# Designing a minibinder against crossover junction endodeoxyribonuclease RusA

Target sequence: MTLMLTLPWPPAGLSPNARTHWAKLAKLKRQYREACAWTATSQGARPVKADTLHLTLTFVPPTRRQYDLDNALARMKAGLDGLADVLRVDDSRWSLTIRKAPEGEVGGMVRVEVTP

Starting binder sequence: EPKIRLRAFLFLNTLVVVDPNGKVQPLPVDLKENSSETFTFTDSKGREAEITVTRKDGKVTATASGKFEVDLRQ

Backbone model:
Amino acid sequence: MTLMLTLPWPPAGLSPNARTHWAKLAKLKRQYREACAWTATSQGARPVKADTLHLTLTFVPPTRRQYDLDNALARMKAGLDGLADVLRVDDSRWSLTIRKAPEGEVGGMVRVEVTP
Amino acid sequence: EPKIRLRAFLFLNTLVVVDPNGKVQPLPVDLKENSSETFTFTDSKGREAEITVTRKDGKVTATASGKFEVDLRQ
Repeated sequence: MTLMLTLPWPPAGLSPNARTHWAKLAKLKRQYREACAWTATSQGARPVKADTLHLTLTFVPPTRRQYDLDNALARMKAGLDGLADVLRVDDSRWSLTIRKAPEGEVGGMVRVEVTP
Repeated sequence: EPKIRLRAFLFLNTLVVVDPNGKVQPLPVDLKENSSETFTFTDSKGREAEITVTRKDGKVTATASGKFEVDLRQ
């Protein structure tokens, strides 16, 4: 059974290229983790009874500025930890597909399709 | 007649709004001290709510129009 979720966009301060002070970085990671867990649960995400999961992430940027997909994924790590807290399937057992939304689409969100 | 309860979470400059059926909309917020900002949220059934967010004394509160109420997670 496929689960479709929308998660908030990963903040720029979580970028590996950002020179975010360690204390602010820790707070930002915790806040994003919490936001993603809360948002997933609010959409009906619950523990999944499965050995592995495949997650397809579609990035829908907040603006039309160019961005690197691998950087966006790295920014999202704390949020995916939050999602893992809700789904209760260890992220070591995930496989991932990442993609950008069609050119020109703007939203400031990440769409996540979870397939057991 | 009970109101339709929206749930909201303020994360940095984004208000994440969710309706009872799980429709999620992140709304950009740039809320200065002692000010309010109003947003339109369209729920899963196509009904529109106006959500007003206010910052005063560093505290953020939210209200919704009409048949809606909003519960802002702190």

All structures and changes in binding described here are computational predictions, not laboratory measurements.

## The binder's second and third strands

Trial 1. With the starting design as the reference, what do the binder substitutions G22->Y/V24->T do?

Result: A predicted loss. In the reference, the binder's V24 rests against target T6, T39 and Q43, while G22 only grazes target S42 and Q43. The variant cannot be placed on the target with confidence, so its contacts offer no explanation, and neither substitution can be singled out.

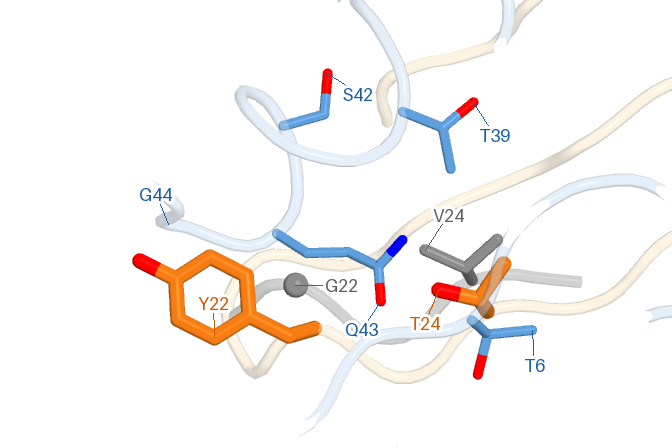
Binder G22->Y/V24->T near target T6, T39, S42 and Q43, with old side chains gray, new ones orange and target residues blue. The close-ups each come from a single predicted structure, whose polar contacts are dashed; some don't hold up in repeat predictions, and the text doesn't count them.

Trial 2. What about P26->F, further along the third strand?

Result: A large predicted gain, and this variant becomes the reference. Proline touches only target M109, whereas phenylalanine also covers T6, L7 and P8. The broad ring probably buries target strand surface that proline cannot reach, outweighing the contact that binder V24 loses with target T39.

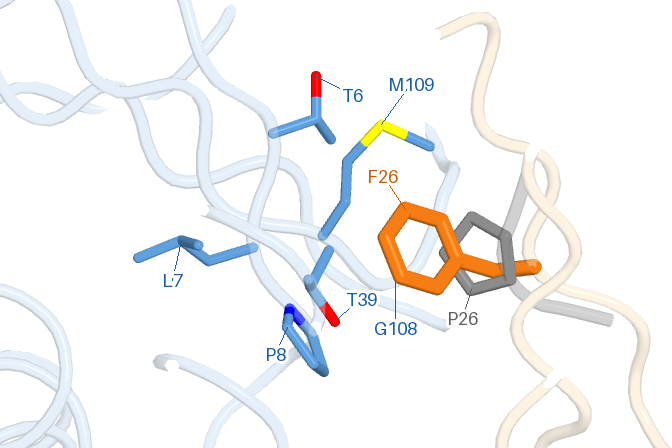
Binder P26->F with target T6, L7, P8 and M109.

Trial 3. How does V16->F, on the second strand, compare?

Result: It scores far below the reference. Valine lies against target W38, but phenylalanine meets target P8 instead, and binder F9 loses touch with target E34. The ring may be too bulky to fit beside the tryptophan.

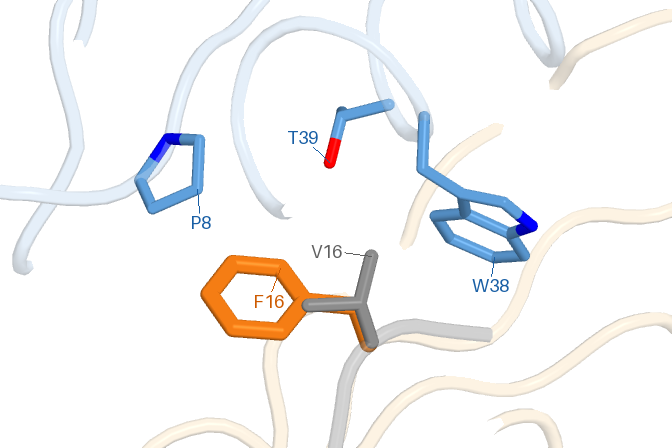
Binder V16->F with target P8, W38 and T39.

## Along the target helix

Trial 4. What happens when F11->Y/V18->S puts hydroxyl groups on the first and second strands?

Result: The pair is expected to reduce affinity sharply. Tyrosine keeps the phenylalanine's contacts with target P11, Q31, Y32 and A35 and adds P8, while serine hardly reaches target W38 and S42, where valine sits snugly. Burying a hydroxyl, losing the valine's packing, or both could be responsible.

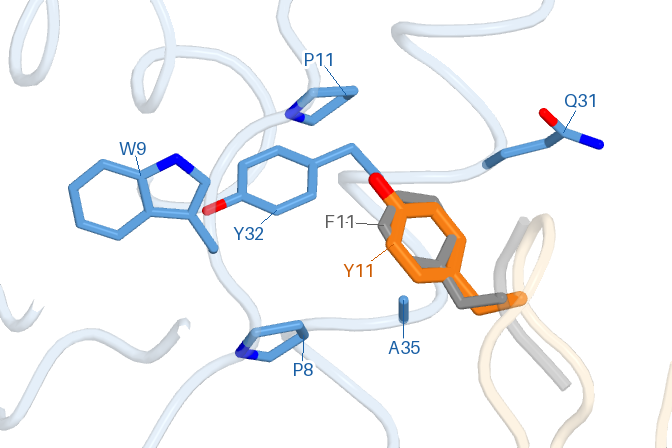
Binder F11->Y with target P8, P11, Q31, Y32 and A35.

Trial 5. Where does V16->L/R73->V land?

Result: Below the reference. Leucine keeps target W38 and also reaches P8. On the binder's seventh strand, valine gives up the arginine's salt bridge to target E34 and most of its contact with W38. Losing that charge pair is a plausible cause, though the leucine's shape may also matter.

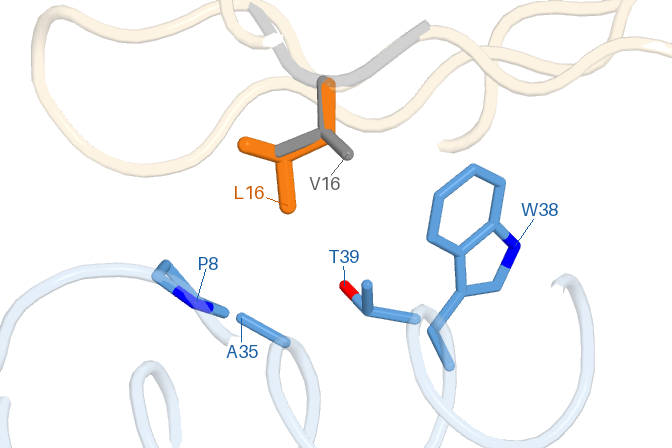
Binder V16->L with target P8, A35 and W38.

Trial 6. What comes of pairing a loop substitution with a strand substitution in L12->F/V16->I?

Result: The prediction is essentially unchanged, and the reference stays. In the binder's loop, phenylalanine touches the same target residues as leucine, P11 and L28. Isoleucine holds on to target W38 and adds P8. Each substitution may be neutral, or their effects may cancel.

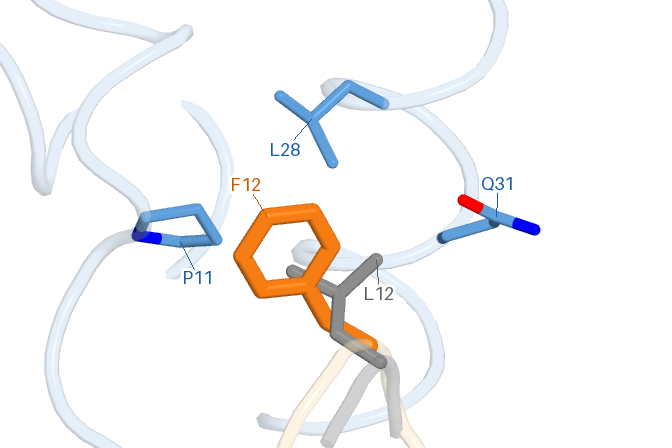
Binder L12->F with target P11, L28 and Q31.

Trial 7. How does the design respond to F11->W/V24->Q?

Result: With a large predicted loss. In the reference, binder F11 nestles among target P11, Q31, Y32 and A35, and binder V24 touches target Q43. Tryptophan might overfill the phenylalanine's site, but the modelled complex is too uncertain to show what either new side chain does.

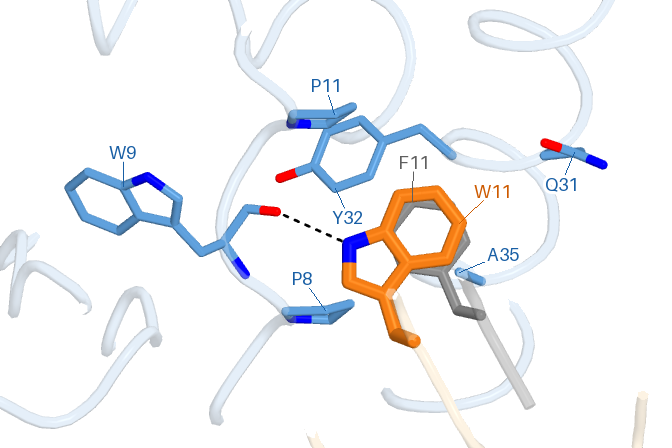
Binder F11->W with target P11, Q31, Y32 and A35.

Trial 8. Binder F9 and R73 both contact target E34, so what does F9->V/R73->E do?

Result: Affinity is expected to fall steeply. Phenylalanine spans target E34, A35 and W38, while valine reaches only W38. Glutamate still touches target W38, but the salt bridge to E34 is gone. Reduced packing and a negative charge near another could both contribute.

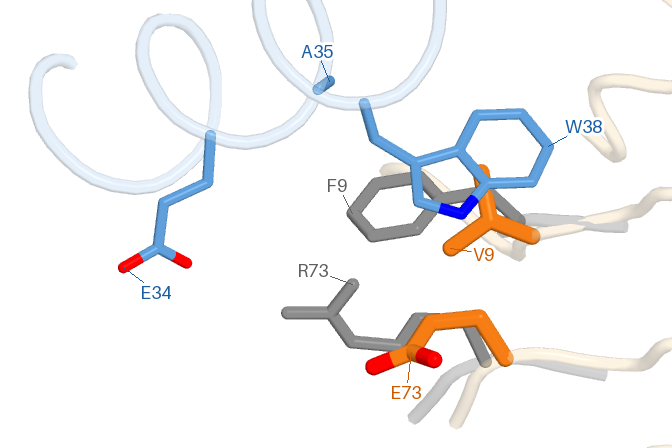
Binder F9->V/R73->E with target E34, A35 and W38.

Trial 9. What if a ring gains a hydroxyl and the loop residue shortens, in F9->Y/L12->V?

Result: The variant scores below the reference. Tyrosine stays against target A35 and W38, trading packing on E34 for a hydrogen bond to it. Valine loses the leucine's hold on target P11 and L28, merely brushing L28 and Q31. The new bond may not repay the lost packing, although the two effects cannot be separated.

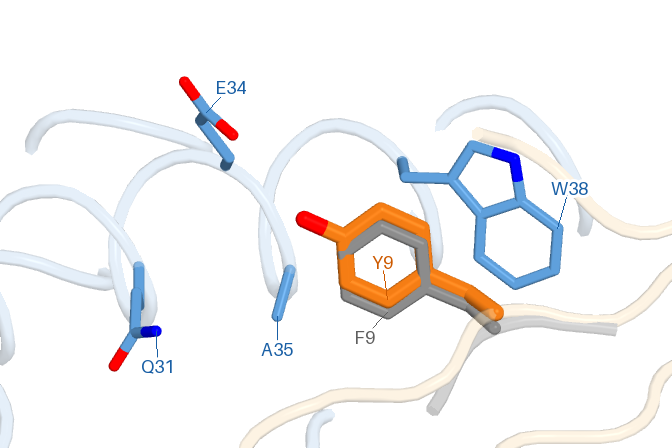
Binder F9->Y with target E34, A35 and W38.

Trial 10. What is the effect of R7->H alone, on the first strand?

Result: A large predicted loss. Both arginine and histidine lie against target W38, so the contacts do not explain it. In general, arginine's long, positively charged side chain pairs well with a tryptophan ring, and the shorter, mostly neutral histidine may be a poor stand-in.

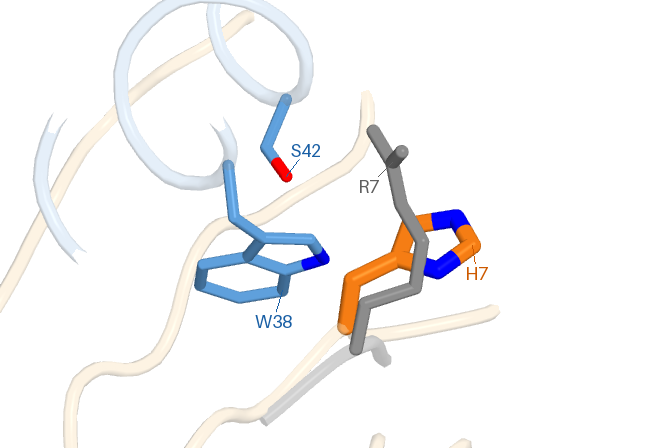
Binder R7->H with target W38 and S42.

Trial 11. How does F11->H/V24->L fare?

Result: It falls far below the reference. Histidine keeps target Q31, Y32 and A35 but not P11, while leucine touches target Q43 as valine does. Elsewhere, binder L12 leaves target L28, and binder V18 leaves target W38 and S42. These scattered losses suggest that the binder sits differently along the helix.

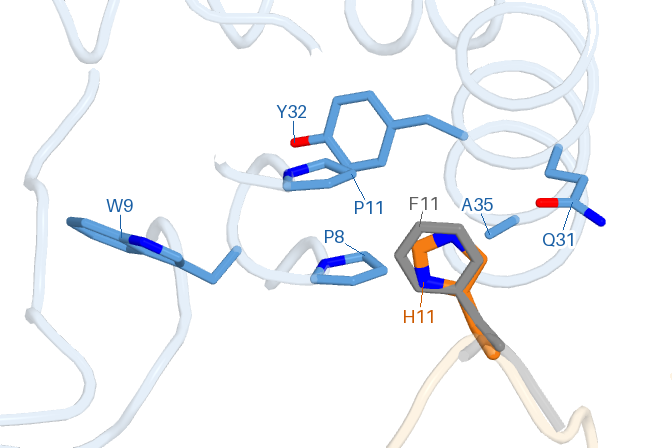
Binder F11->H with target P11, Q31, Y32 and A35.

Trial 12. What follows from changing both first-strand phenylalanines with F9->I/F11->Q?

Result: This is expected to reduce affinity greatly. Isoleucine retains only target W38, glutamine retains only target A35, and binder L12 again parts from target L28. The rings seem to cover the helix in a way these replacements cannot.

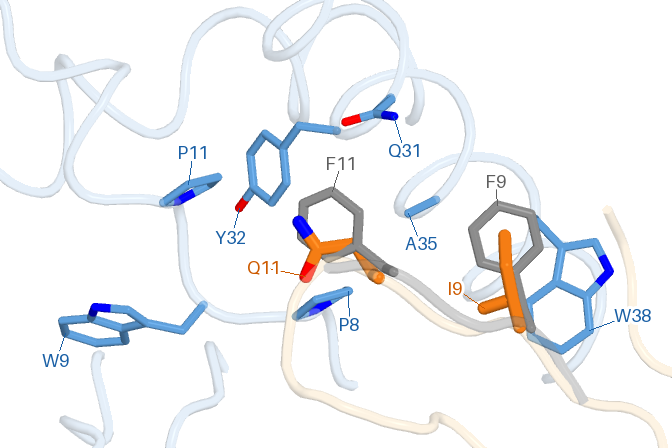
Binder F9->I/F11->Q with target P11, Q31, Y32, A35 and W38.

## The helix and its flanks

Trial 13. What does V24->L do by itself?

Result: It brings a predicted loss. Leucine and valine both touch target Q43, leaving no clear cause in the contacts. The drop is smaller than in trial 11, which suggests that binder H11 carries a cost of its own there.

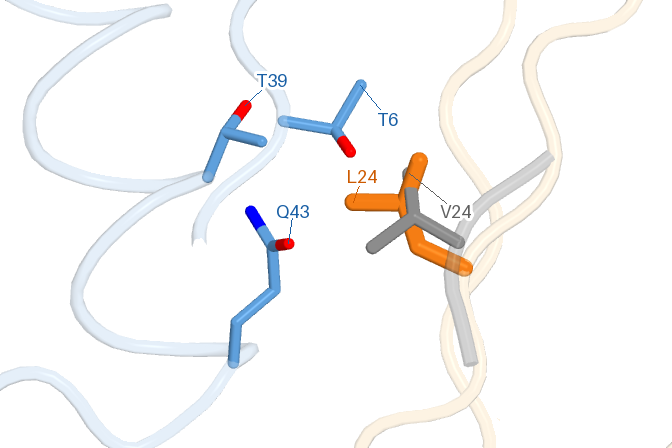
Binder V24->L with target T6, T39 and Q43.

Trial 14. How does the conservative pair V16->I/R73->K compare?

Result: It scores above the reference and replaces it, so I16 and K73 join F26 in the binder. Isoleucine adds target P8 to the existing W38 contact. Lysine preserves the salt bridge to target E34 and the contact with W38, and also packs against E34. Both may improve the fit, but neither is tested alone.

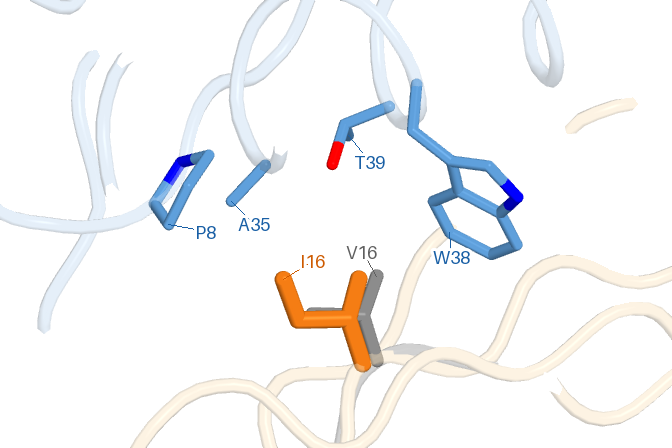
Binder V16->I with target P8, A35 and W38.

Trial 15. What happens with the polar substitutions A8->Q/L12->E?

Result: The predicted loss is large. Binder position 8 scarcely meets target W38 as either alanine or glutamine. Glutamate keeps target L28 but loses P11, and binder F11 loses a contact with target P8. A charge probably suits this nonpolar patch poorly, though an indirect effect of the glutamine remains possible.

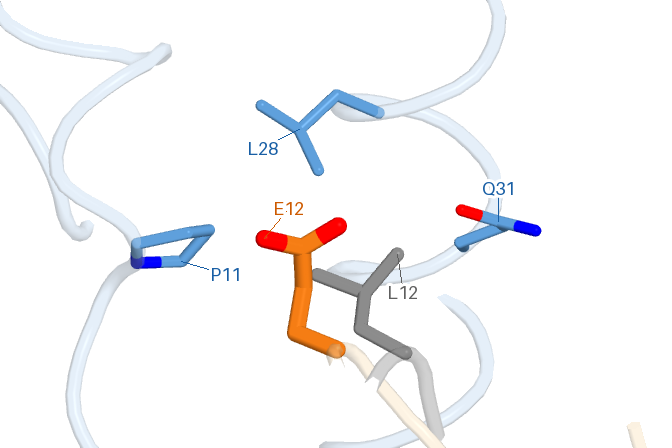
Binder L12->E with target P11, L28 and Q31.

Trial 16. What if one ring is removed and another added, through F9->A/V24->F?

Result: The design scores far below the reference. Alanine keeps target W38 but loses E34 and A35, while the new phenylalanine adds target T39 to Q43. Binder R7 gains a hydrogen bond to the target's S42 backbone, but binder V18 and K73 stop packing against target W38 and E34, respectively. As in other trials, removing the F9 ring is a likely cost.

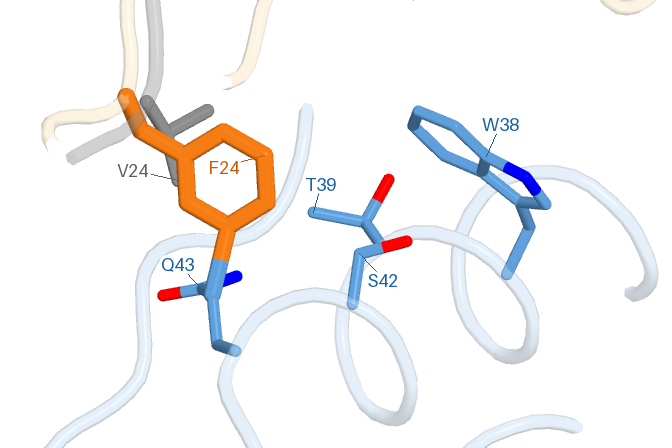
Binder V24->F with target T39, S42 and Q43.

Trial 17. What comes of replacing positive charges with R7->N/K73->Y?

Result: Expected affinity goes down. Both new side chains still touch target W38. However, asparagine lacks the packing and hydrogen bond that arginine makes with target S42 in this reference, and tyrosine lacks the lysine's packing and salt bridge with target E34. Either loss could account for the outcome.

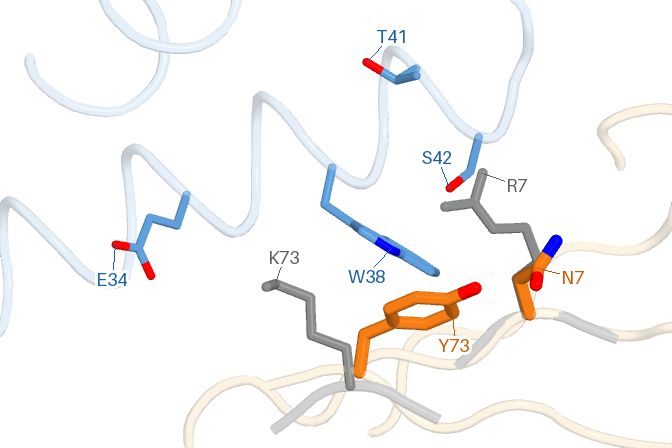
Binder R7->N/K73->Y with target E34, W38 and S42.

Trial 18. And R7->Y on its own?

Result: A predicted loss. Tyrosine lies against target W38 but makes neither the packing contact nor the hydrogen bond with S42. Since histidine and asparagine also touch the tryptophan, that contact alone seems insufficient, and arginine's reach or charge may be what counts.

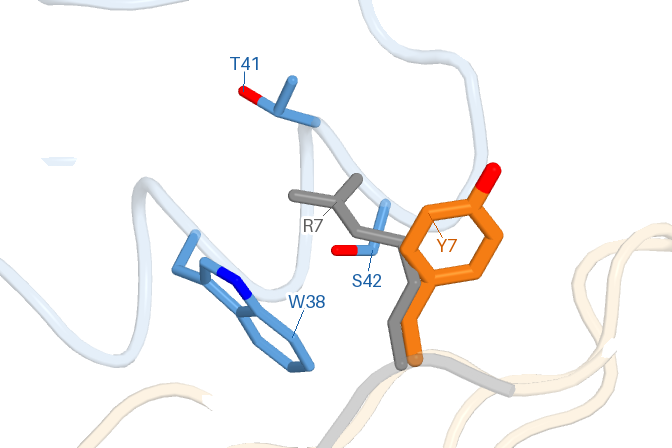
Binder R7->Y with target W38, T41 and S42.

## The third strand and its target neighbours

Trial 19. What do the hydroxyl groups of V24->T/F26->Y bring?

Result: The pair is expected to enhance affinity, and both substitutions are kept. Threonine hydrogen bonds to target Q43, which valine only touches. Tyrosine retains the ring's contacts with target T6, L7, P8 and M109, and adds hydrogen bonds to the T6 side chain and the backbone of T6 and L7. The gain may come from hydroxyls finding partners with little change in shape, but it cannot be assigned to either one. V24->T also appears in the loss of trial 1, with a different companion and reference.

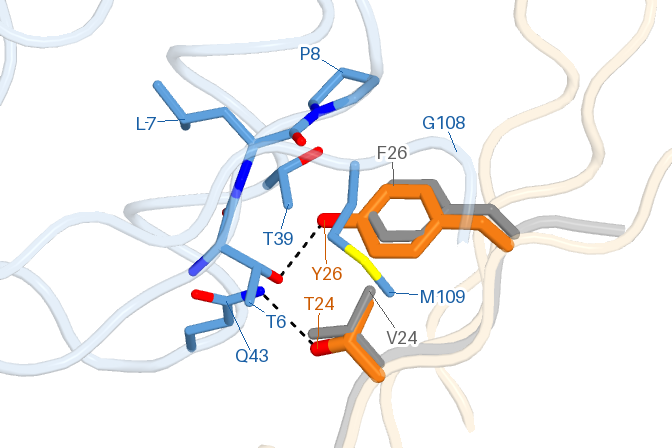
Binder V24->T/F26->Y with target T6, L7, P8, Q43 and M109.

## The interface as a whole

The best design of the series is that of trial 19, carrying V16->I/V24->T/P26->Y/R73->K. It scores far above the start, and its interface is predicted with confidence.

Final binder sequence: EPKIRLRAFLFLNTLIVVDPNGKTQYLPVDLKENSSETFTFTDSKGREAEITVTRKDGKVTATASGKFEVDLKQ

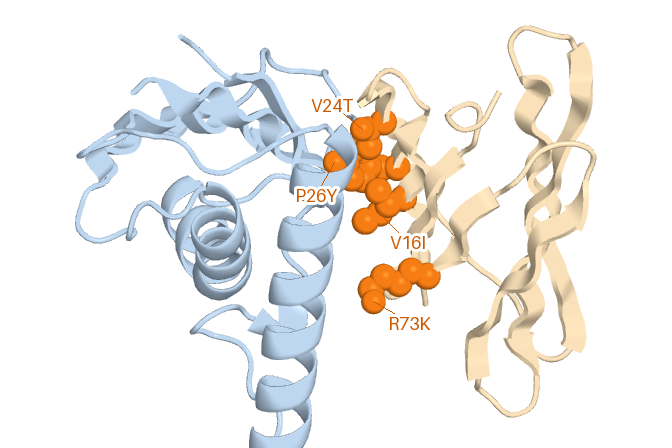
The final complex, with the target pale blue, the binder pale orange and side chains that differ from the start as orange spheres.

Along the target helix, the predictions favor phenylalanine at binder positions 9 and 11, the former over target E34, A35 and W38, the latter among target P8, P11, Q31, Y32 and A35. They also favor a sizeable nonpolar residue at binder position 12 for target P11 and L28, and compact, branched side chains, binder I16 and V18, beside target W38.

Long, positively charged side chains are favored around that tryptophan: arginine at binder position 7, and lysine or arginine at 73 to pair with target E34. The clearest single predicted gain comes from an aromatic ring at binder position 26, covering target T6, L7, P8 and M109. Tyrosine there, together with threonine at binder position 24 facing target Q43, scores best.

The predictions argue against replacing binder R7, or placing phenylalanine at 16 or leucine at 24. Variants that alter binder F9 or F11, shorten or charge L12, put serine at 18, or remove the positive charge at 73 also score lower, though that evidence comes entirely from paired substitutions.